Side-chain changes in a nanobody modeled against a bacterial DUF7716 domain-containing protein

Target, a bacterial DUF7716 domain-containing protein (possibly one domain of it): MNSANFKHKIYLIEDFIQLVKQKIERSEKYDPTFFYAIYTKEDSLFLGQKILISNTVSVSDDDSEIYPEDVIAHRFSYSCSDENIQDVIDLAIQQKPNATDGELVHALNHYLEKDNFLDLN

Starting nanobody, numbered sequentially along the chain: QVQLQESGGGLVQPGGSLRLSCAASGSISSNAIMGWYRQAPGKQREQVATIINEVLTNYADSVKGRFTISRDNAKNTVYLQMNSLKPEDTAVYYCNANQLTPDLELEDSWGQGTQVTVSS

Here is the predicted structure of the unmutated complex.
Amino acid sequence: MNSANFKHKIYLIEDFIQLVKQKIERSEKYDPTFFYAIYTKEDSLFLGQKILISNTVSVSDDDSEIYPEDVIAHRFSYSCSDENIQDVIDLAIQQKPNATDGELVHALNHYLEKDNFLDLN
Amino acid sequence: QVQLQESGGGLVQPGGSLRLSCAASGSISSNAIMGWYRQAPGKQREQVATIINEVLTNYADSVKGRFTISRDNAKNTVYLQMNSLKPEDTAVYYCNANQLTPDLELEDSWGQGTQVTVSS
């Protein structure tokens, strides 16, 4: 399996959601090269938003956070983890297989704001 | 709108070397995410290497140590030095420029591709 080929790139959020729906941005076995986070310039998620997909935030020996260099260079801020979007999208599609991109973004915002899953049905 | 033109592809024997070039028309921000991607027959396009501001590089595991991406911002050109080529490297190689404009619009520009064939 090749290394992750989806990171270090700016997407429209709906285009990245298609990758998540297809599960091509994750590995079936444990593989840290597939770990990522979502970075934004806005406080909430919305359809048409530009997002940066990059490595996770790491913590140095003195407990300070270390952000990926591409995130710093483009002045993006942390939004959510790979597990956040994966869990929300997986559940949303299970509830409503033909959910629109707008519904999926709404479900993700709901989860991040409320720490629970939106019922699409 | 940035336009990208690849060159330097060709036929080479295993163990050989090639250097790909990607010339951009127009201005590209030093913070643009420039990269090389490849697509082999019957496979999905994959990221080979990326570079930001001439120094921040990332490589696919399959090419790490054999390929080197570099960027000359003054010439608006990105290079991919490919050494120790293997038959598995046979693909069409695409240059990509991914950036936000000052108005925060996404520019995701692709070249037409250049064929690299590694065959004995």

All structures here are computed models of the complex, and all binding outcomes are predictions drawn from them, not measurements.

The affinity of the L100V mutant is estimated to be lower than that of the parent sequence, here the starting nanobody. Leu100, in CDR3, rests against target Ile10, Lys41, Lys50 and Phe76, whereas the valine mutant has no reliable placement. Valine is one carbon shorter and may not span this group of residues in the present background. Leu100 is kept.

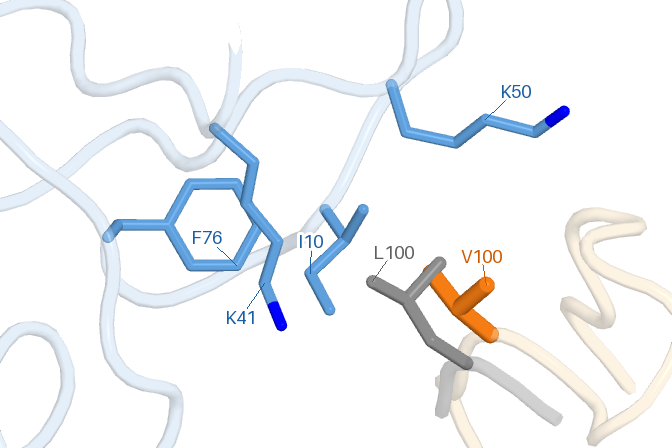
L100V beside target Ile10, Lys41, Lys50 and Phe76, with the old side chain in gray, the new one in orange and target residues in blue. Here and below, any dashes link polar atoms that lie close in one sampled model; a bond that most other predictions lack is treated as absent in the text.

For I33E, predicted binding deteriorates sharply relative to the parent sequence. Ile33, in CDR1, lies against target His8, Lys9 and His74, and with glutamate the complex is no longer modeled with confidence. Despite the nearby lysine, the site probably needs a nonpolar surface, since a partly buried carboxylate sheds water at considerable cost. The change is dropped.

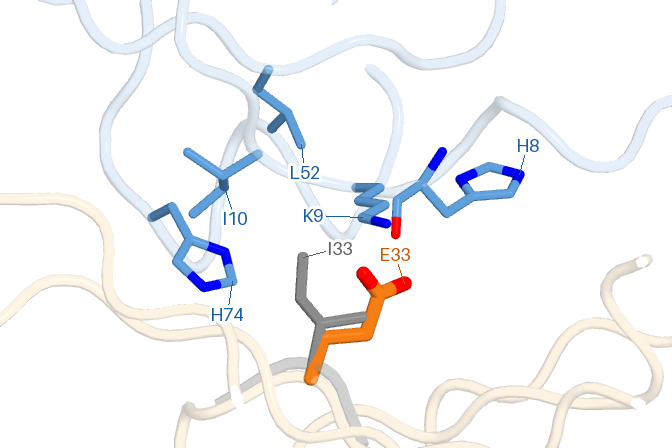
I33E laid onto the parent pose, with target His8, Lys9, Ile10 and His74.

When N31W is modeled, it appears to impair binding. Asn31, also in CDR1, makes a backbone hydrogen bond to target His74. Tryptophan could in principle preserve such a bond, but the mutant's position is uncertain, perhaps because the large indole is hard to accommodate beside the target helix. Asn31 stays.

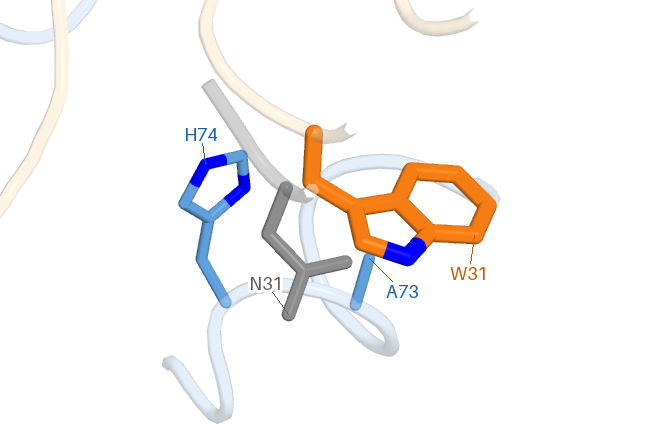
N31W beside target Ala73 and His74.

Relative to the parent sequence, Y59L is expected to bind about the same. Neither tyrosine nor leucine at this CDR2 position touches the target consistently, which plausibly explains why the aromatic ring can be lost with little effect. The change is not adopted.

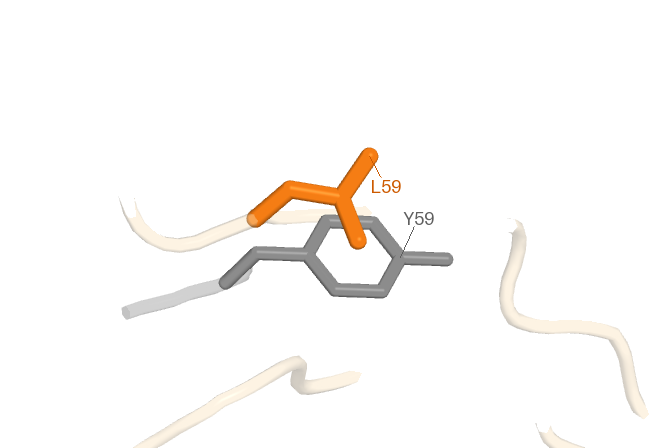
Y59L, with no target residue close enough to be drawn.

The prediction for N58L/L106N places it far below the parent sequence. Asn58, in CDR2, sits against target His8, and Leu106, in CDR3, covers target Ile10, Tyr11 and Lys50. The mutant has no dependable binding geometry. It removes an amide from beside a histidine and puts another on a largely nonpolar patch, and either could be responsible. Both changes are discarded.

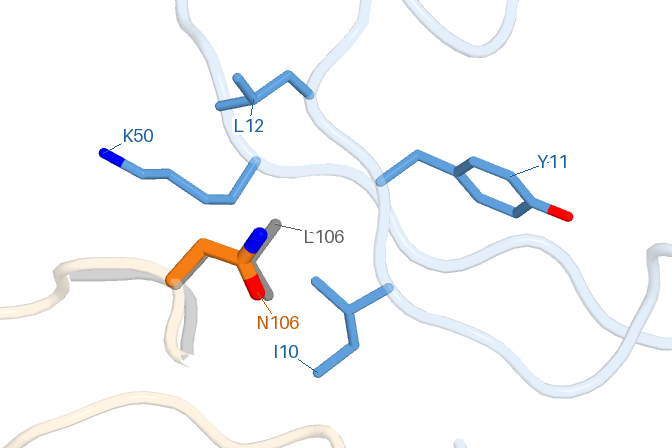
L106N from the double mutant, laid onto the parent pose, with target Ile10, Tyr11, Leu12 and Lys50.

The N98E mutant's estimated affinity is much lower than that of the parent sequence. Asn98, in CDR3, hydrogen-bonds to the backbone of target Ile10 and also packs against that strand residue. With glutamate, no clear pose emerges. An amide can both donate and accept hydrogen bonds, whereas the longer, charged carboxylate only accepts and probably matches the strand poorly. Asn98 is retained.

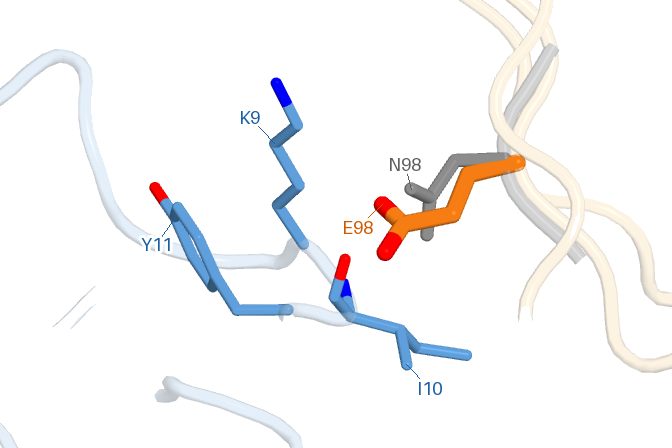
N98E laid onto the parent pose, with target Lys9, Ile10 and Tyr11.

With L106Y/D108G, computed binding falls steeply from that of the parent sequence. In CDR3, Leu106 contacts target Ile10, Tyr11 and Lys50, while Asp108 forms a salt bridge with target Lys9. The mutant cannot be placed with assurance. Glycine removes the charge pair and may loosen the loop, and tyrosine may crowd the leucine's site, but these effects cannot be separated. Neither change is kept.

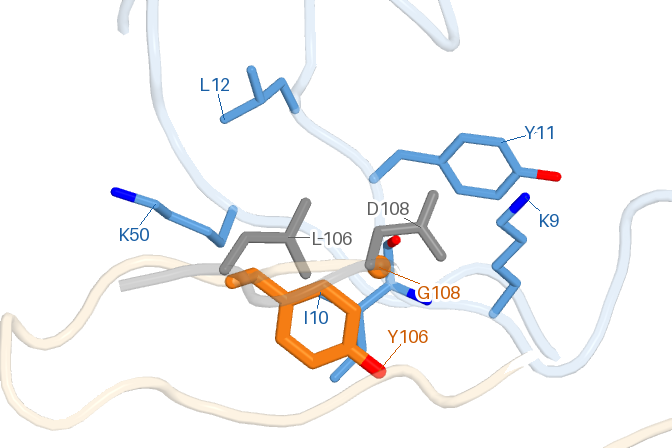
L106Y/D108G laid onto the parent pose, with target Lys9, Ile10, Tyr11, Leu12 and Lys50.

In the model, I33K/Y59N appears to impair binding severely. The packing of binder Ile33 on target His8, Lys9 and His74 gives way to an ill-defined complex. Because binder Tyr59 has no steady contact and tolerates leucine, the lysine is the likelier cause, though it is not tested alone. Taken with I33E, this suggests that position 33 suits neither charge. The parent sequence stands.

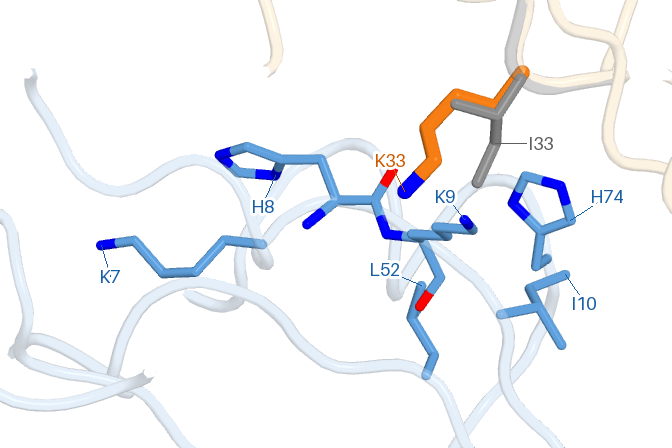
I33K from the double mutant, laid onto the parent pose, with target His8, Lys9, Ile10 and His74.

N31A is predicted to bind much as the parent sequence does. Alanine keeps the backbone hydrogen bond to target His74, so the asparagine side chain seems dispensable. Elsewhere, framework Glu46 loses its hydrogen bond to target Asn2 with no evident penalty. The change is not carried forward.

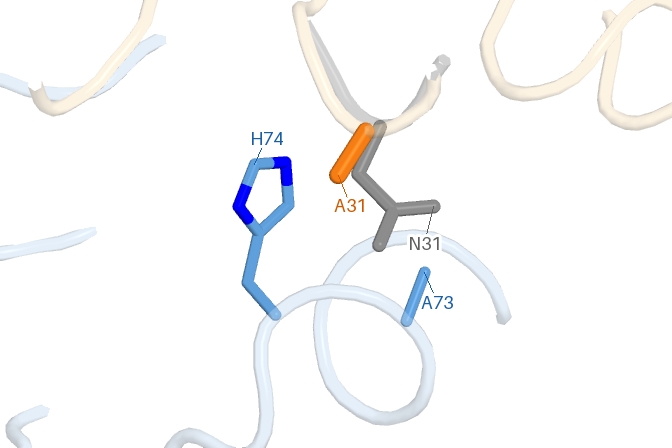
N31A beside target Ala73 and His74.

Modeling of L100A puts it far below the parent sequence. A lone methyl group replaces the leucine that reaches target Ile10, Lys41, Lys50 and Phe76, and the pose becomes unreliable. The predicted loss is greater than with valine, suggesting that this CDR3 position needs some nonpolar bulk. Alanine is rejected.

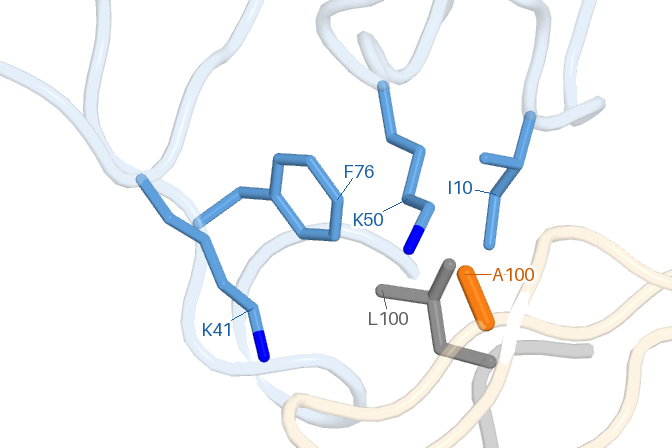
L100A beside target Ile10, Lys41, Lys50 and Phe76.

The affinity of N31E/I52L is estimated to be higher than that of the parent sequence. Glu31 preserves the backbone hydrogen bond to target His74. In CDR2, Ile52 touches only target Asp70, whereas Leu52 reaches both Asp70 and His74 on the same helix. The bond from binder Glu46 to target Asn2 is lost. Leucine branches farther from the backbone and may cover the helix better, but neither change can be credited alone. This mutant becomes the parent sequence.

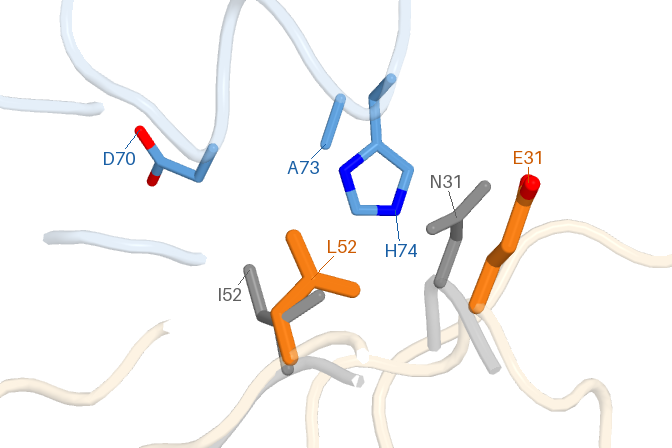
N31E/I52L beside target Asp70, Ala73 and His74.

For N98G, predicted binding deteriorates greatly against the new parent sequence. Glycine has no side chain to reproduce the packing of Asn98 on target Ile10 or its hydrogen bond to that residue's backbone, and the model settles on no trustworthy arrangement. Since this change adds no charge, the loss of the amide itself probably matters. Asn98 remains.

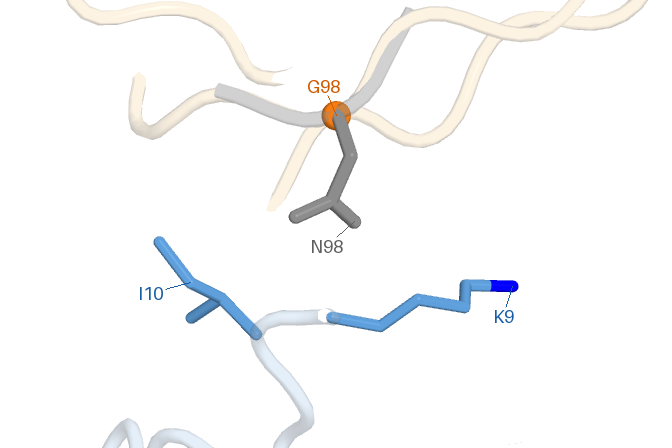
N98G laid onto the parent pose, with target Lys9 and Ile10.

L56I, as modeled, appears to enhance binding over the parent sequence. Both leucine and isoleucine at this CDR2 position lean on Glu69 of the target helix, so the contacts do not explain the gain. Branching next to the backbone may subtly alter the fit or steady the local conformation. Ile56 joins Glu31 and Leu52 in the parent sequence.

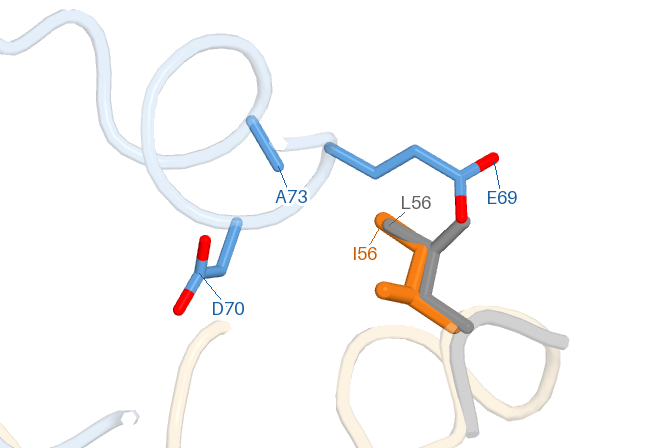
L56I beside target Glu69, Asp70 and Ala73.

Relative to the parent sequence, N98W is expected to bind far worse. Asn98 here lies against target Lys9 and Ile10 and still bonds to the Ile10 backbone, while the tryptophan mutant lacks a convincing pose. The indole can donate a hydrogen bond, but it is probably too large to take up the amide's position against the strand. The change is set aside.

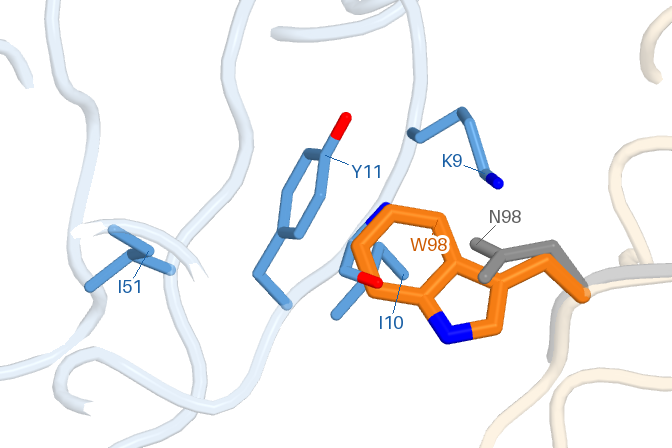
N98W laid onto the parent pose, with target Lys9, Ile10, Tyr11 and Ile51.

The prediction for L100V, now made alongside Glu31, Leu52 and Ile56, places it above the parent sequence. In this background Leu100 contacts only target Ile10 and Lys50, no longer Lys41 or Phe76. Valine keeps both remaining contacts, and binder Leu106 gains one with target Leu12. The same change is unfavorable in the starting nanobody, so its effect depends on context. The leucine's extra reach may no longer be useful, and a smaller residue may let CDR3 settle closer to the strand. Val100 is carried forward.

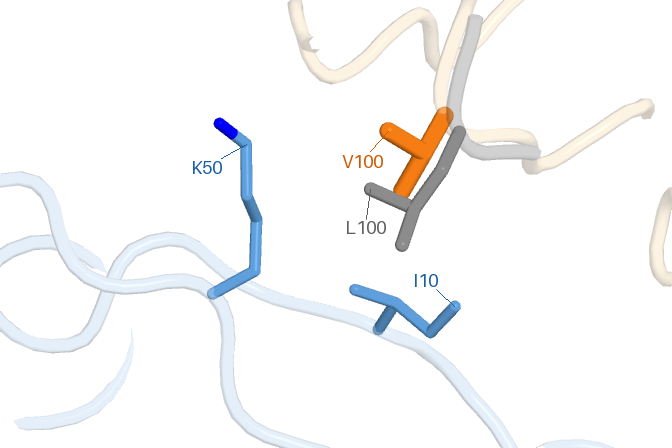
L100V beside target Ile10 and Lys50.

The E31P/I56L mutant's affinity is estimated to be far lower than that of the parent sequence. Binder Glu31 now has a salt bridge with target Arg75 as well as its backbone bond to His74, and binder Ile56 rests on target Glu69. The mutant's pose is unresolved. Proline removes the charge and the backbone NH and constrains CDR1, while I56L undoes an earlier gain, so both may contribute. Neither is kept.

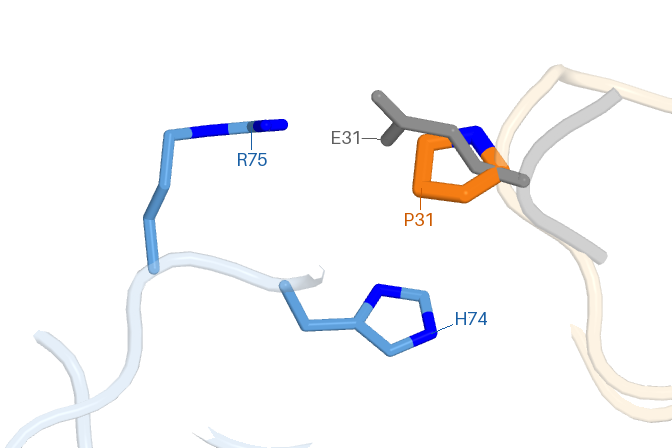
E31P from the double mutant, laid onto the parent pose, with target His74 and Arg75.

With L52I/L106N, computed binding drops far below that of the parent sequence. Binder Leu52 covers target Asp70 and His74, and binder Leu106 covers target Ile10, Tyr11 and Leu12, but the mutant yields no credible placement. Isoleucine at 52 is compatible with a pose in the starting nanobody, which points to the polar asparagine on a hydrophobic patch, although L106N is not isolated. Both leucines stay.

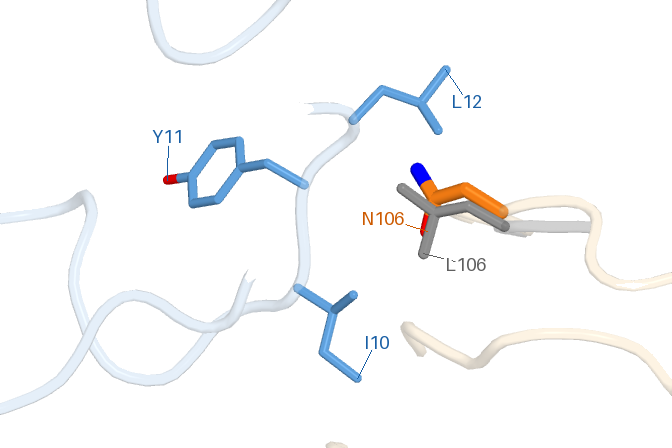
L106N from the double mutant, laid onto the parent pose, with target Ile10, Tyr11 and Leu12.

When N98S is modeled, it appears to weaken binding greatly. The hydrogen bond and packing between binder Asn98 and target Ile10 are replaced by an uncertain pose. Serine is polar and neutral but shorter, and its hydroxyl may not reach the target backbone. Together with glutamate, glycine and tryptophan, it suggests that the site needs both the length and the bonding pattern of asparagine. The parent sequence is unchanged.

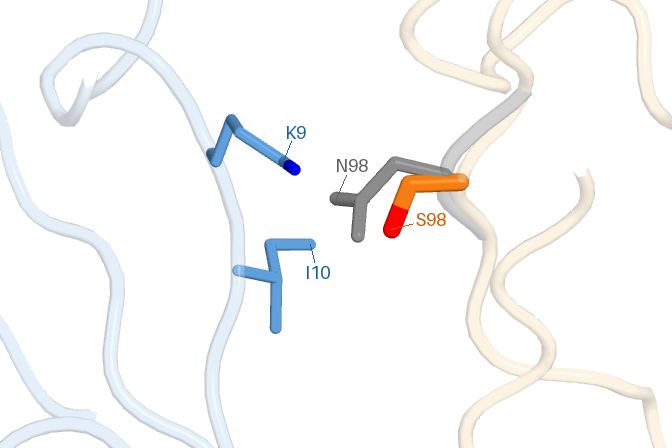
N98S laid onto the parent pose, with target Lys9 and Ile10.

The best design overall is N31E/I52L/L56I/L100V, which is predicted to bind far better than the starting nanobody, with an interface modeled at moderate confidence.

Final nanobody: QVQLQESGGGLVQPGGSLRLSCAASGSISSEAIMGWYRQAPGKQREQVATILNEVITNYADSVKGRFTISRDNAKNTVYLQMNSLKPEDTAVYYCNANQVTPDLELEDSWGQGTQVTVSS

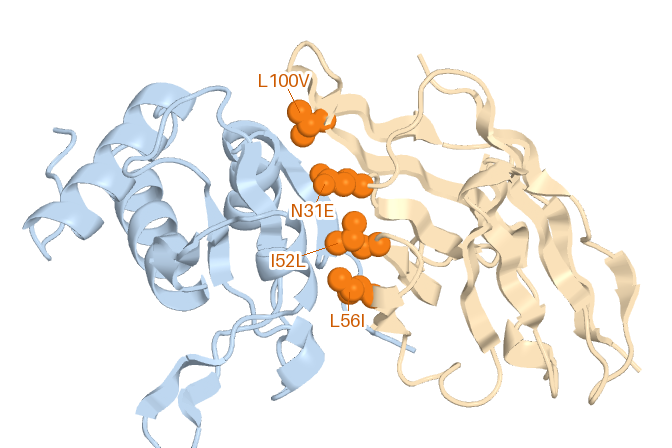
The final complex, with the target in pale blue, the binder in pale orange and side chains that differ from the start as orange spheres.

The predictions favor a binder that engages both the target strand from His8 to Leu12 and the helix from Glu69 to His74. On the strand, they favor asparagine at binder position 98, bonded to the Ile10 backbone, with aliphatic side chains nearby: Ile33 against Ile10 and His74, Val100 against Ile10 and Lys50, and Leu106 across Ile10, Tyr11 and Leu12. Valine is preferred to leucine at 100 only once the CDR1 and CDR2 changes are present. Binder Asp108 pairs with target Lys9 and binder Asn58 bonds to target His8, although these two and Leu106 are altered only in double mutants.

On the helix, the models favor binder Leu52 against Asp70 and His74, Ile56 against Glu69, and a residue at 31 that keeps the backbone bond to His74, with glutamate also able to pair with Arg75. Framework Arg45, Glu46 and Gln47 hold the target's N-terminal segment, and the backbone of binder Leu104 bonds to target Lys50, but none of these positions is varied.

The predictions argue against charge at binder position 33, any of the tested replacements for Asn98, alanine at 100 and tryptophan at 31. Less certainly, they also disfavor proline at 31, asparagine or tyrosine at 106, and loss of the acidic side chain at 108.